Q: The target is a DUF6916 domain-containing protein from Burkholderiales.

Target sequence: MSEAGPFTLARFEPLVGSRFMLWLDDETGLPAQLVEARAAPGSRPGFSLTFEGPPEPALPQHIYRLQHPQLDALDLFLVPVARSAAGLHYEAVFG

Starting minibinder: SSEERFFRLLERTIDIFFEKVEEFKRSGESEEEEEKALKMFLRALRALWLQFGGPISEEEFEELLEELKEEFERRVSQ

A: All structures and effects on binding here are computed predictions, not measurements.

Q: With the starting binder as the template, what does p.Leu50Ile do?

A: Computed binding is essentially unchanged, so the template stays. Leu50, in the binder's second helix, has no consistent contact with the target. Isoleucine reaches the target's Pro6, apparently to little effect.

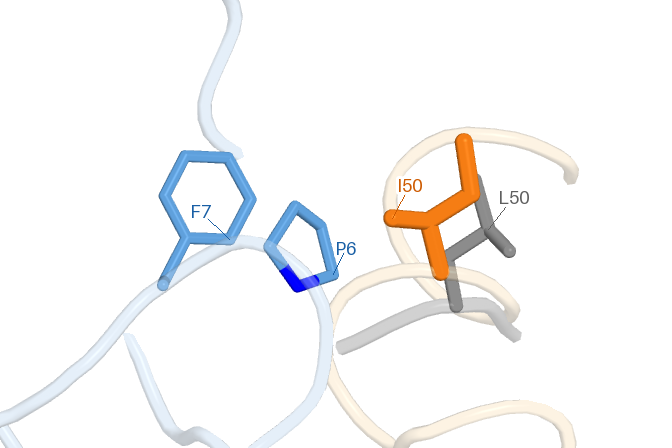
The p.Leu50Ile change near target Pro6 and Phe7, with the old side chain gray, the new one orange and target residues blue. Each close-up shows one of several predicted models, with close polar atoms joined by dashes; some don't hold up in repeat predictions, and the text doesn't count them.

Q: What about p.Gly53Arg, in the loop after that helix?

A: This mutant ranks lower. Neither residue holds a contact with the target. Elsewhere, binder Ala47 and Leu50 gain packing, but the first helix loses contacts with target Val79 and Gln61, which may outweigh the gain.

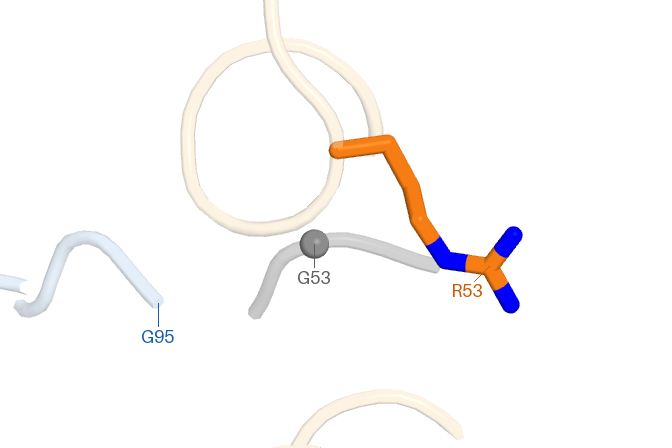
The p.Gly53Arg change beside target Gly95.

Q: And p.Leu9Pro, in the first helix?

A: It is predicted to diminish binding. Leu9 packs against target Val79 and hydrogen-bonds through its backbone to Gln61. Proline meets target Phe77 instead, and the binder shifts, losing the bond from its Thr13 to Gln61 and some second-helix packing. Proline's tendency to distort helices is a likely cause.

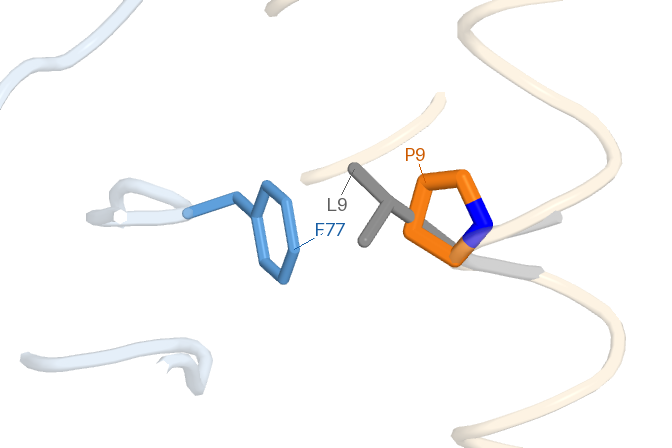
The p.Leu9Pro change at target Phe77, with the old binder laid onto the new pose.

Q: How does p.Gln51Trp fare?

A: Computed binding goes down sharply. Gln51, in the second helix, hydrogen-bonds to the backbone of target Phe77 and Val93, lies against Phe77 and Phe94, and makes a backbone-to-backbone bond with Gly95. The mutant cannot be placed reliably. Glutamine's amide can both donate and accept hydrogen bonds, a role that bulky tryptophan probably cannot fill.

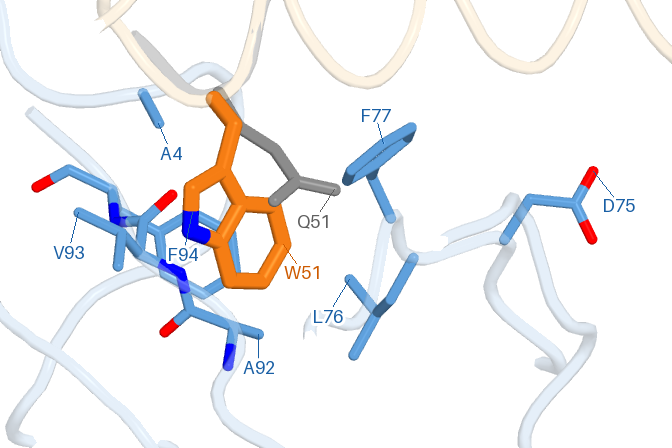
The p.Gln51Trp change near target Phe77, Val93 and Phe94, laid onto the template's pose.

Q: What happens with p.Ala44Ser?

A: The modelled interaction gets weaker. Ala44, in the second helix, sits against target Ile63 and Phe77. Serine keeps those contacts and adds hydrogen bonds to His62 and the backbone of Ile63. Those bonds may not repay the cost of taking a hydroxyl out of water and into a hydrophobic spot.

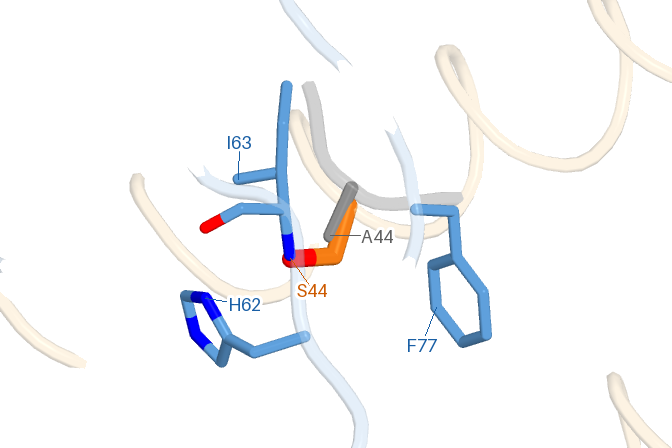
The p.Ala44Ser change among target His62, Ile63 and Phe77.

Q: And p.Phe41Asn, on the same helix?

A: The mutant is predicted to bind more weakly, and its placement becomes uncertain. Phe41 only grazes target His62, so direct contact explains little. The ring may instead support the binder's own fold.

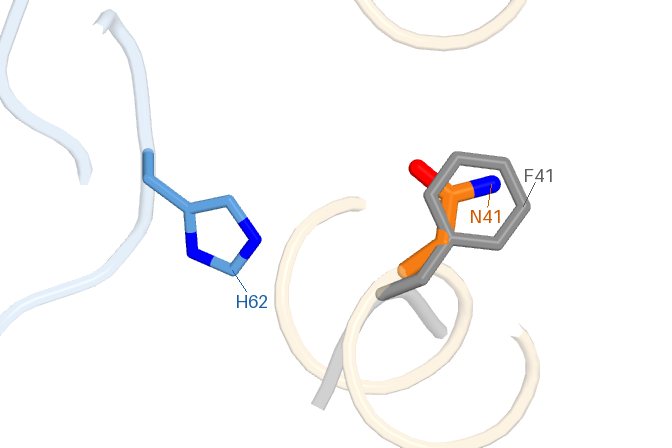
The p.Phe41Asn change near target His62.

Q: What does p.Phe41Trp do there?

A: It ranks far lower, again without a dependable binding arrangement. With a small polar residue and a larger aromatic one both falling short, phenylalanine's particular size and shape seem to matter.

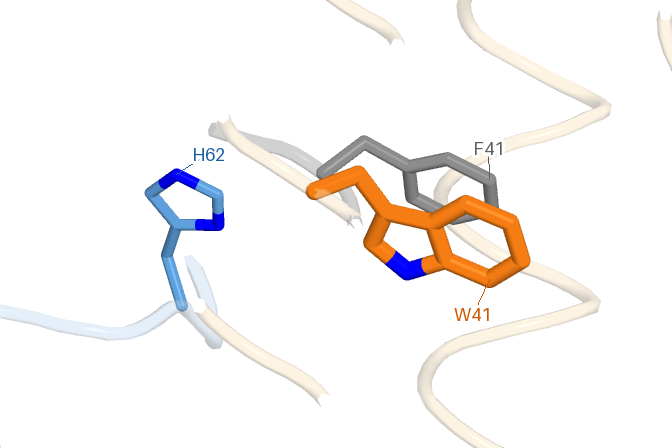
The p.Phe41Trp change near target His62.

Q: How about p.Leu9Arg + p.Thr13Ser + p.Ala47Ile?

A: Together they are predicted to diminish binding. In the template, Leu9 contacts target Val79 and Gln61, Thr13 bonds to Gln61 and rests on Phe77, and Ala47 meets Ile63. The mutant has no trustworthy placement, and this result cannot single out any of the changes.

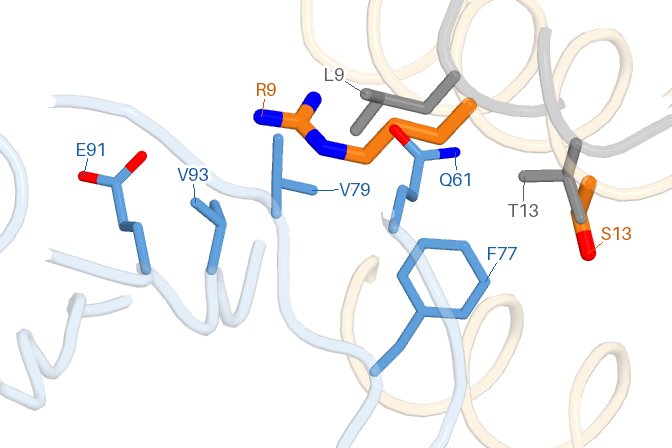
The p.Leu9Arg and p.Thr13Ser changes near target Gln61, Phe77, Val79 and Glu91.

Q: What is the effect of p.Arg5Asn?

A: The modelled interaction gets much weaker. Arg5, early in the first helix, forms a salt bridge with target Glu91. Asparagine is shorter and uncharged, and the mutant's position becomes unclear, suggesting that arginine's reach or charge helps secure this end.

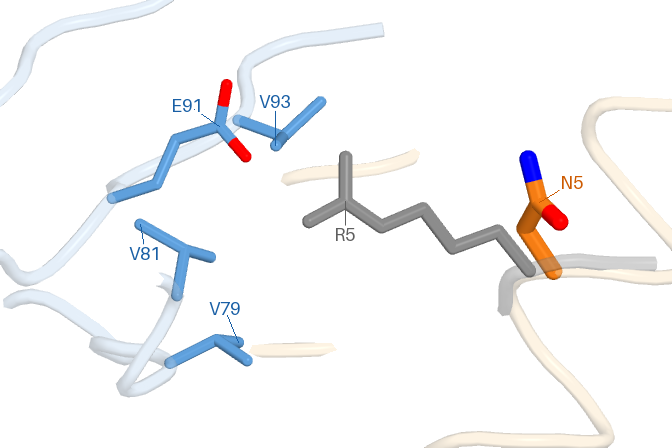
The p.Arg5Asn change near target Val79, Glu91 and Val93, laid onto the template's pose.

Q: And p.Arg43Asp, in the second helix?

A: Computed binding goes down. Arg43 forms a salt bridge with target Asp75, though it also lies near the like-charged Arg65. Aspartate just brushes Ile63 and makes no bridge to Arg65. The lost attraction seems to count for more than the relieved repulsion.

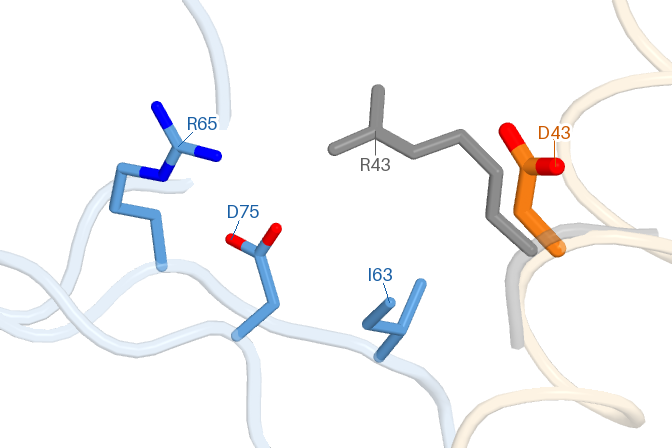
The p.Arg43Asp change near target Ile63, Arg65 and Asp75.

Q: What about p.Gly53Lys?

A: It ranks lower, and the binder cannot be positioned with confidence. Gly53 has no lasting target contact to lose. Since arginine also falls short here, the loop may need glycine's backbone freedom or dislike a long, positive side chain.

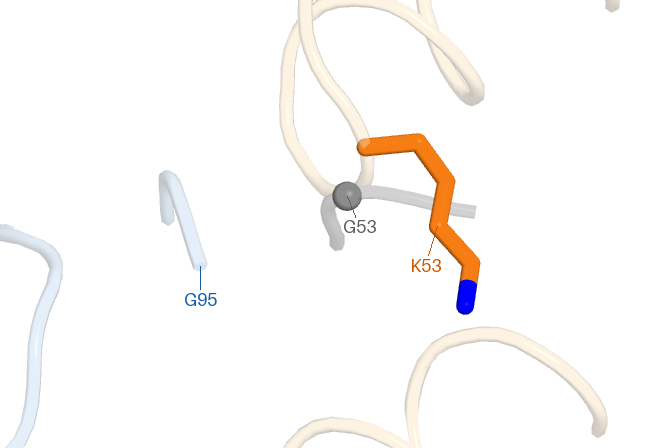
The p.Gly53Lys change beside target Gly95.

Q: How does p.Ile16Leu + p.Lys20Leu + p.Phe52Leu fare?

A: This mutant is predicted to bind more tightly and becomes the template. In the first helix, Leu16 skims target Pro60 as well as the Gln61 that isoleucine skimmed, while position 20 stays clear of the target. In the second, Leu52 rests on target Val93 as phenylalanine did. Such similar contacts do not explain the gain, and no single change can take the credit.

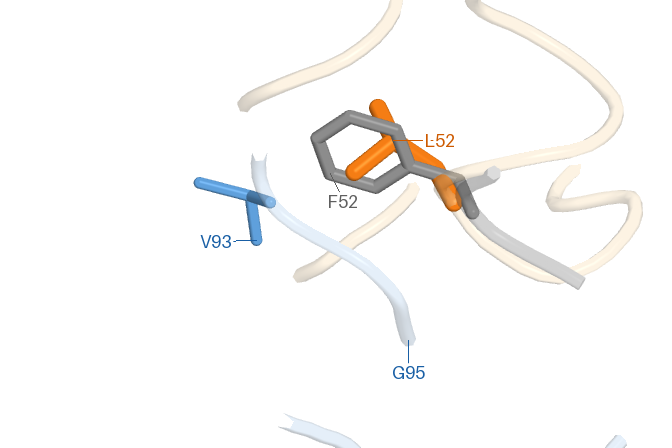
The p.Phe52Leu change near target Val93 and Gly95.

Q: On that template, what does p.Thr13Asn + p.Leu50Phe + p.Leu52Gln do?

A: Computed binding goes down steeply, and no reliable arrangement emerges. In the template, Thr13 bonds to target Gln61, Leu50 makes no regular contact, and Leu52 covers target Val93. A polar glutamine may suit that valine poorly, but the other changes could equally be responsible.

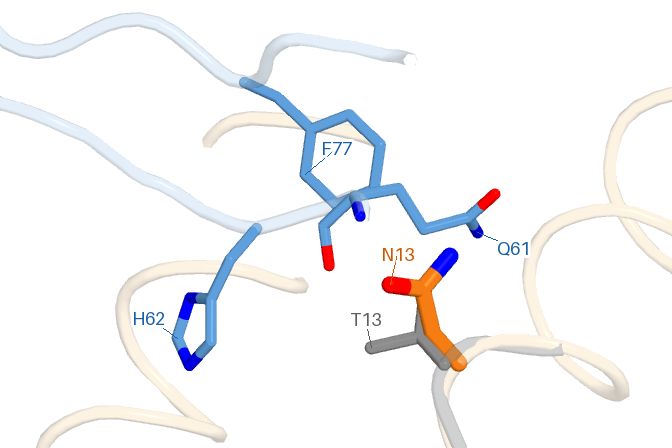
The p.Thr13Asn change near target Gln61, His62 and Phe77, laid onto the template's pose.

Q: And p.Leu9Arg alone?

A: It is predicted to diminish binding. Arginine preserves leucine's backbone bond to target Gln61 and its packing on Val79, and adds a salt bridge to Glu91. Binder Met40 and Ala44 also gain contact with target His62. The contacts do not account for the decline, though leucine may simply be a better partner for hydrophobic Val79.

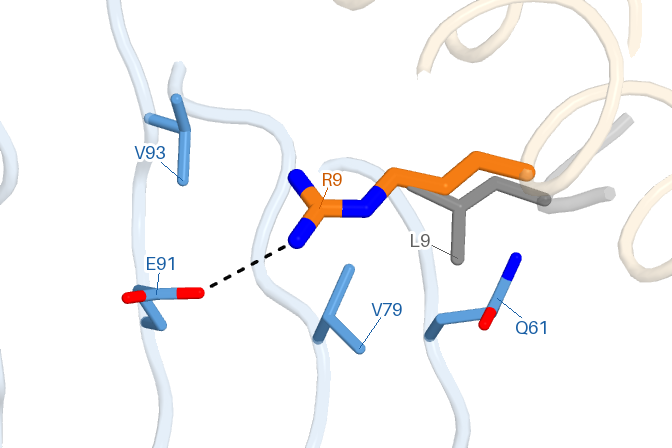
The p.Leu9Arg change among target Gln61, Val79, Glu91 and Val93.

Q: What happens with p.Leu48Asn?

A: The mutant is predicted to bind far more weakly, with its placement in doubt. Leu48, in the second helix, lies against the ring of target Phe77. Polar asparagine is probably a poor substitute in that hydrophobic contact.

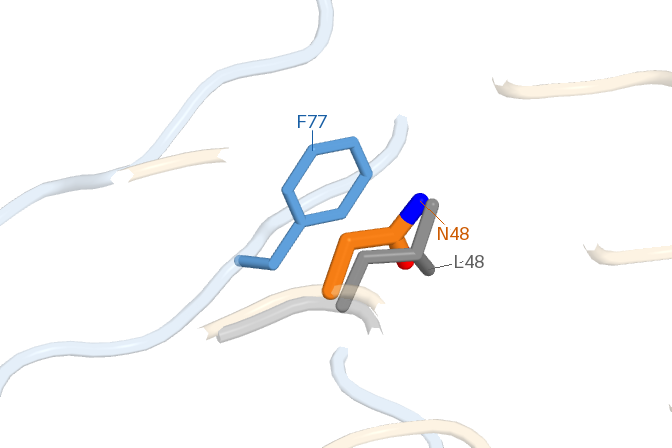
The p.Leu48Asn change at target Phe77, laid onto the template's pose.

Q: How about p.Thr13Ser alone?

A: It ranks much lower on this template. Thr13 hydrogen-bonds to target Gln61, whereas the mutant has no convincing placement. Serine keeps the hydroxyl and lacks only a methyl group, so that bond offers no clear explanation.

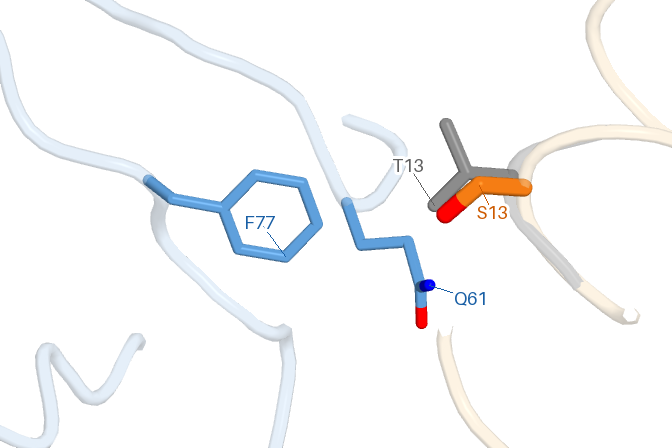
The p.Thr13Ser change near target Gln61 and Phe77, laid onto the template's pose.

Q: And p.Ala47Ile alone?

A: It is predicted to boost binding and is carried into the template. Ala47, in the second helix, meets only target Ile63, while isoleucine also reaches Asp75 and Leu76. Binder Met40 and Arg43 now pack against Ile63 too, and Met40 against His62. The larger hydrophobic side chain seems to fill space that alanine leaves open.

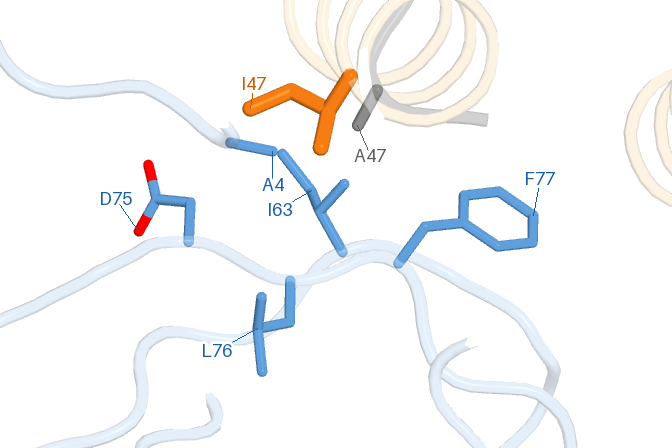
The p.Ala47Ile change among target Ile63, Asp75, Leu76 and Phe77.

Q: With Ile47 in place, what does p.Thr13Ser do?

A: The modelled interaction gets stronger, and the change is kept. Serine bonds to target Gln61 just as threonine does, so the contacts do not explain the gain. This template differs from the previous one only at position 47, which suggests that serine's effect depends on the packing there.

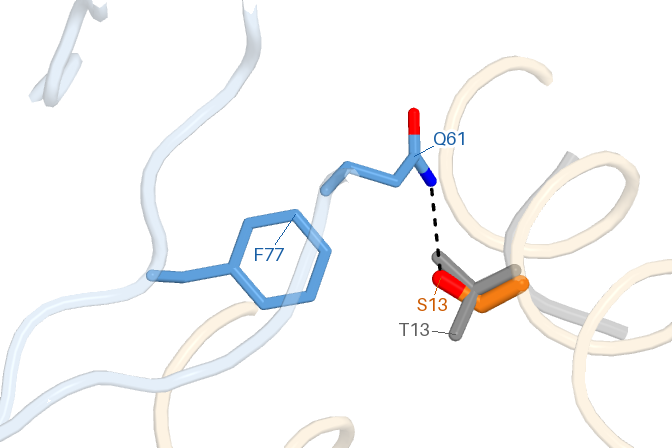
The p.Thr13Ser change near target Gln61 and Phe77.

Q: Which design is best overall?

A: That last mutant, carrying p.Thr13Ser + p.Ile16Leu + p.Lys20Leu + p.Ala47Ile + p.Phe52Leu. It ranks far higher than the start, and its interface is predicted with confidence.

Final sequence: SSEERFFRLLERSIDLFFELVEEFKRSGESEEEEEKALKMFLRALRILWLQLGGPISEEEFEELLEELKEEFERRVSQ

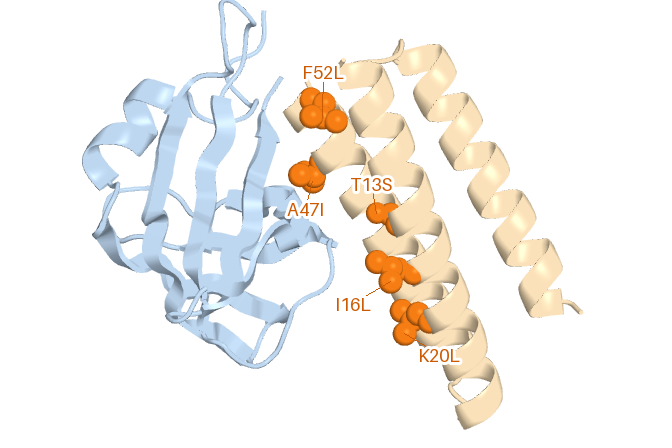
The final complex, with the target pale blue, the binder pale orange and side chains that differ from the start as orange spheres.

Q: What does this target want from a binder?

A: The predictions favor a helix with a hydrophobic face against the target's strands: small Ala44 on Ile63 and Phe77, larger Ile47 on Ile63 and Leu76, Leu48 on Phe77, and Leu52 on Val93. On that helix, Gln51 supplies an amide for the target's backbone and Arg43 a positive charge for its Asp75.

On the first helix, they favor Leu9 against target Val79 and a hydroxyl at position 13 for Gln61, with serine preferred only in the template containing Ile47. Arg5 is worth keeping, although in the final model it rests on target Val93 instead of bridging to Glu91. So are binder Phe41 and Gly53, despite making little or no contact.

They disfavor polar residues at binder positions 44 and 48, proline or arginine at 9, aspartate at 43 and tryptophan at 51. An added hydrogen bond or salt bridge does not guarantee better computed binding, and a change that ranks lower on one template can rank higher on another.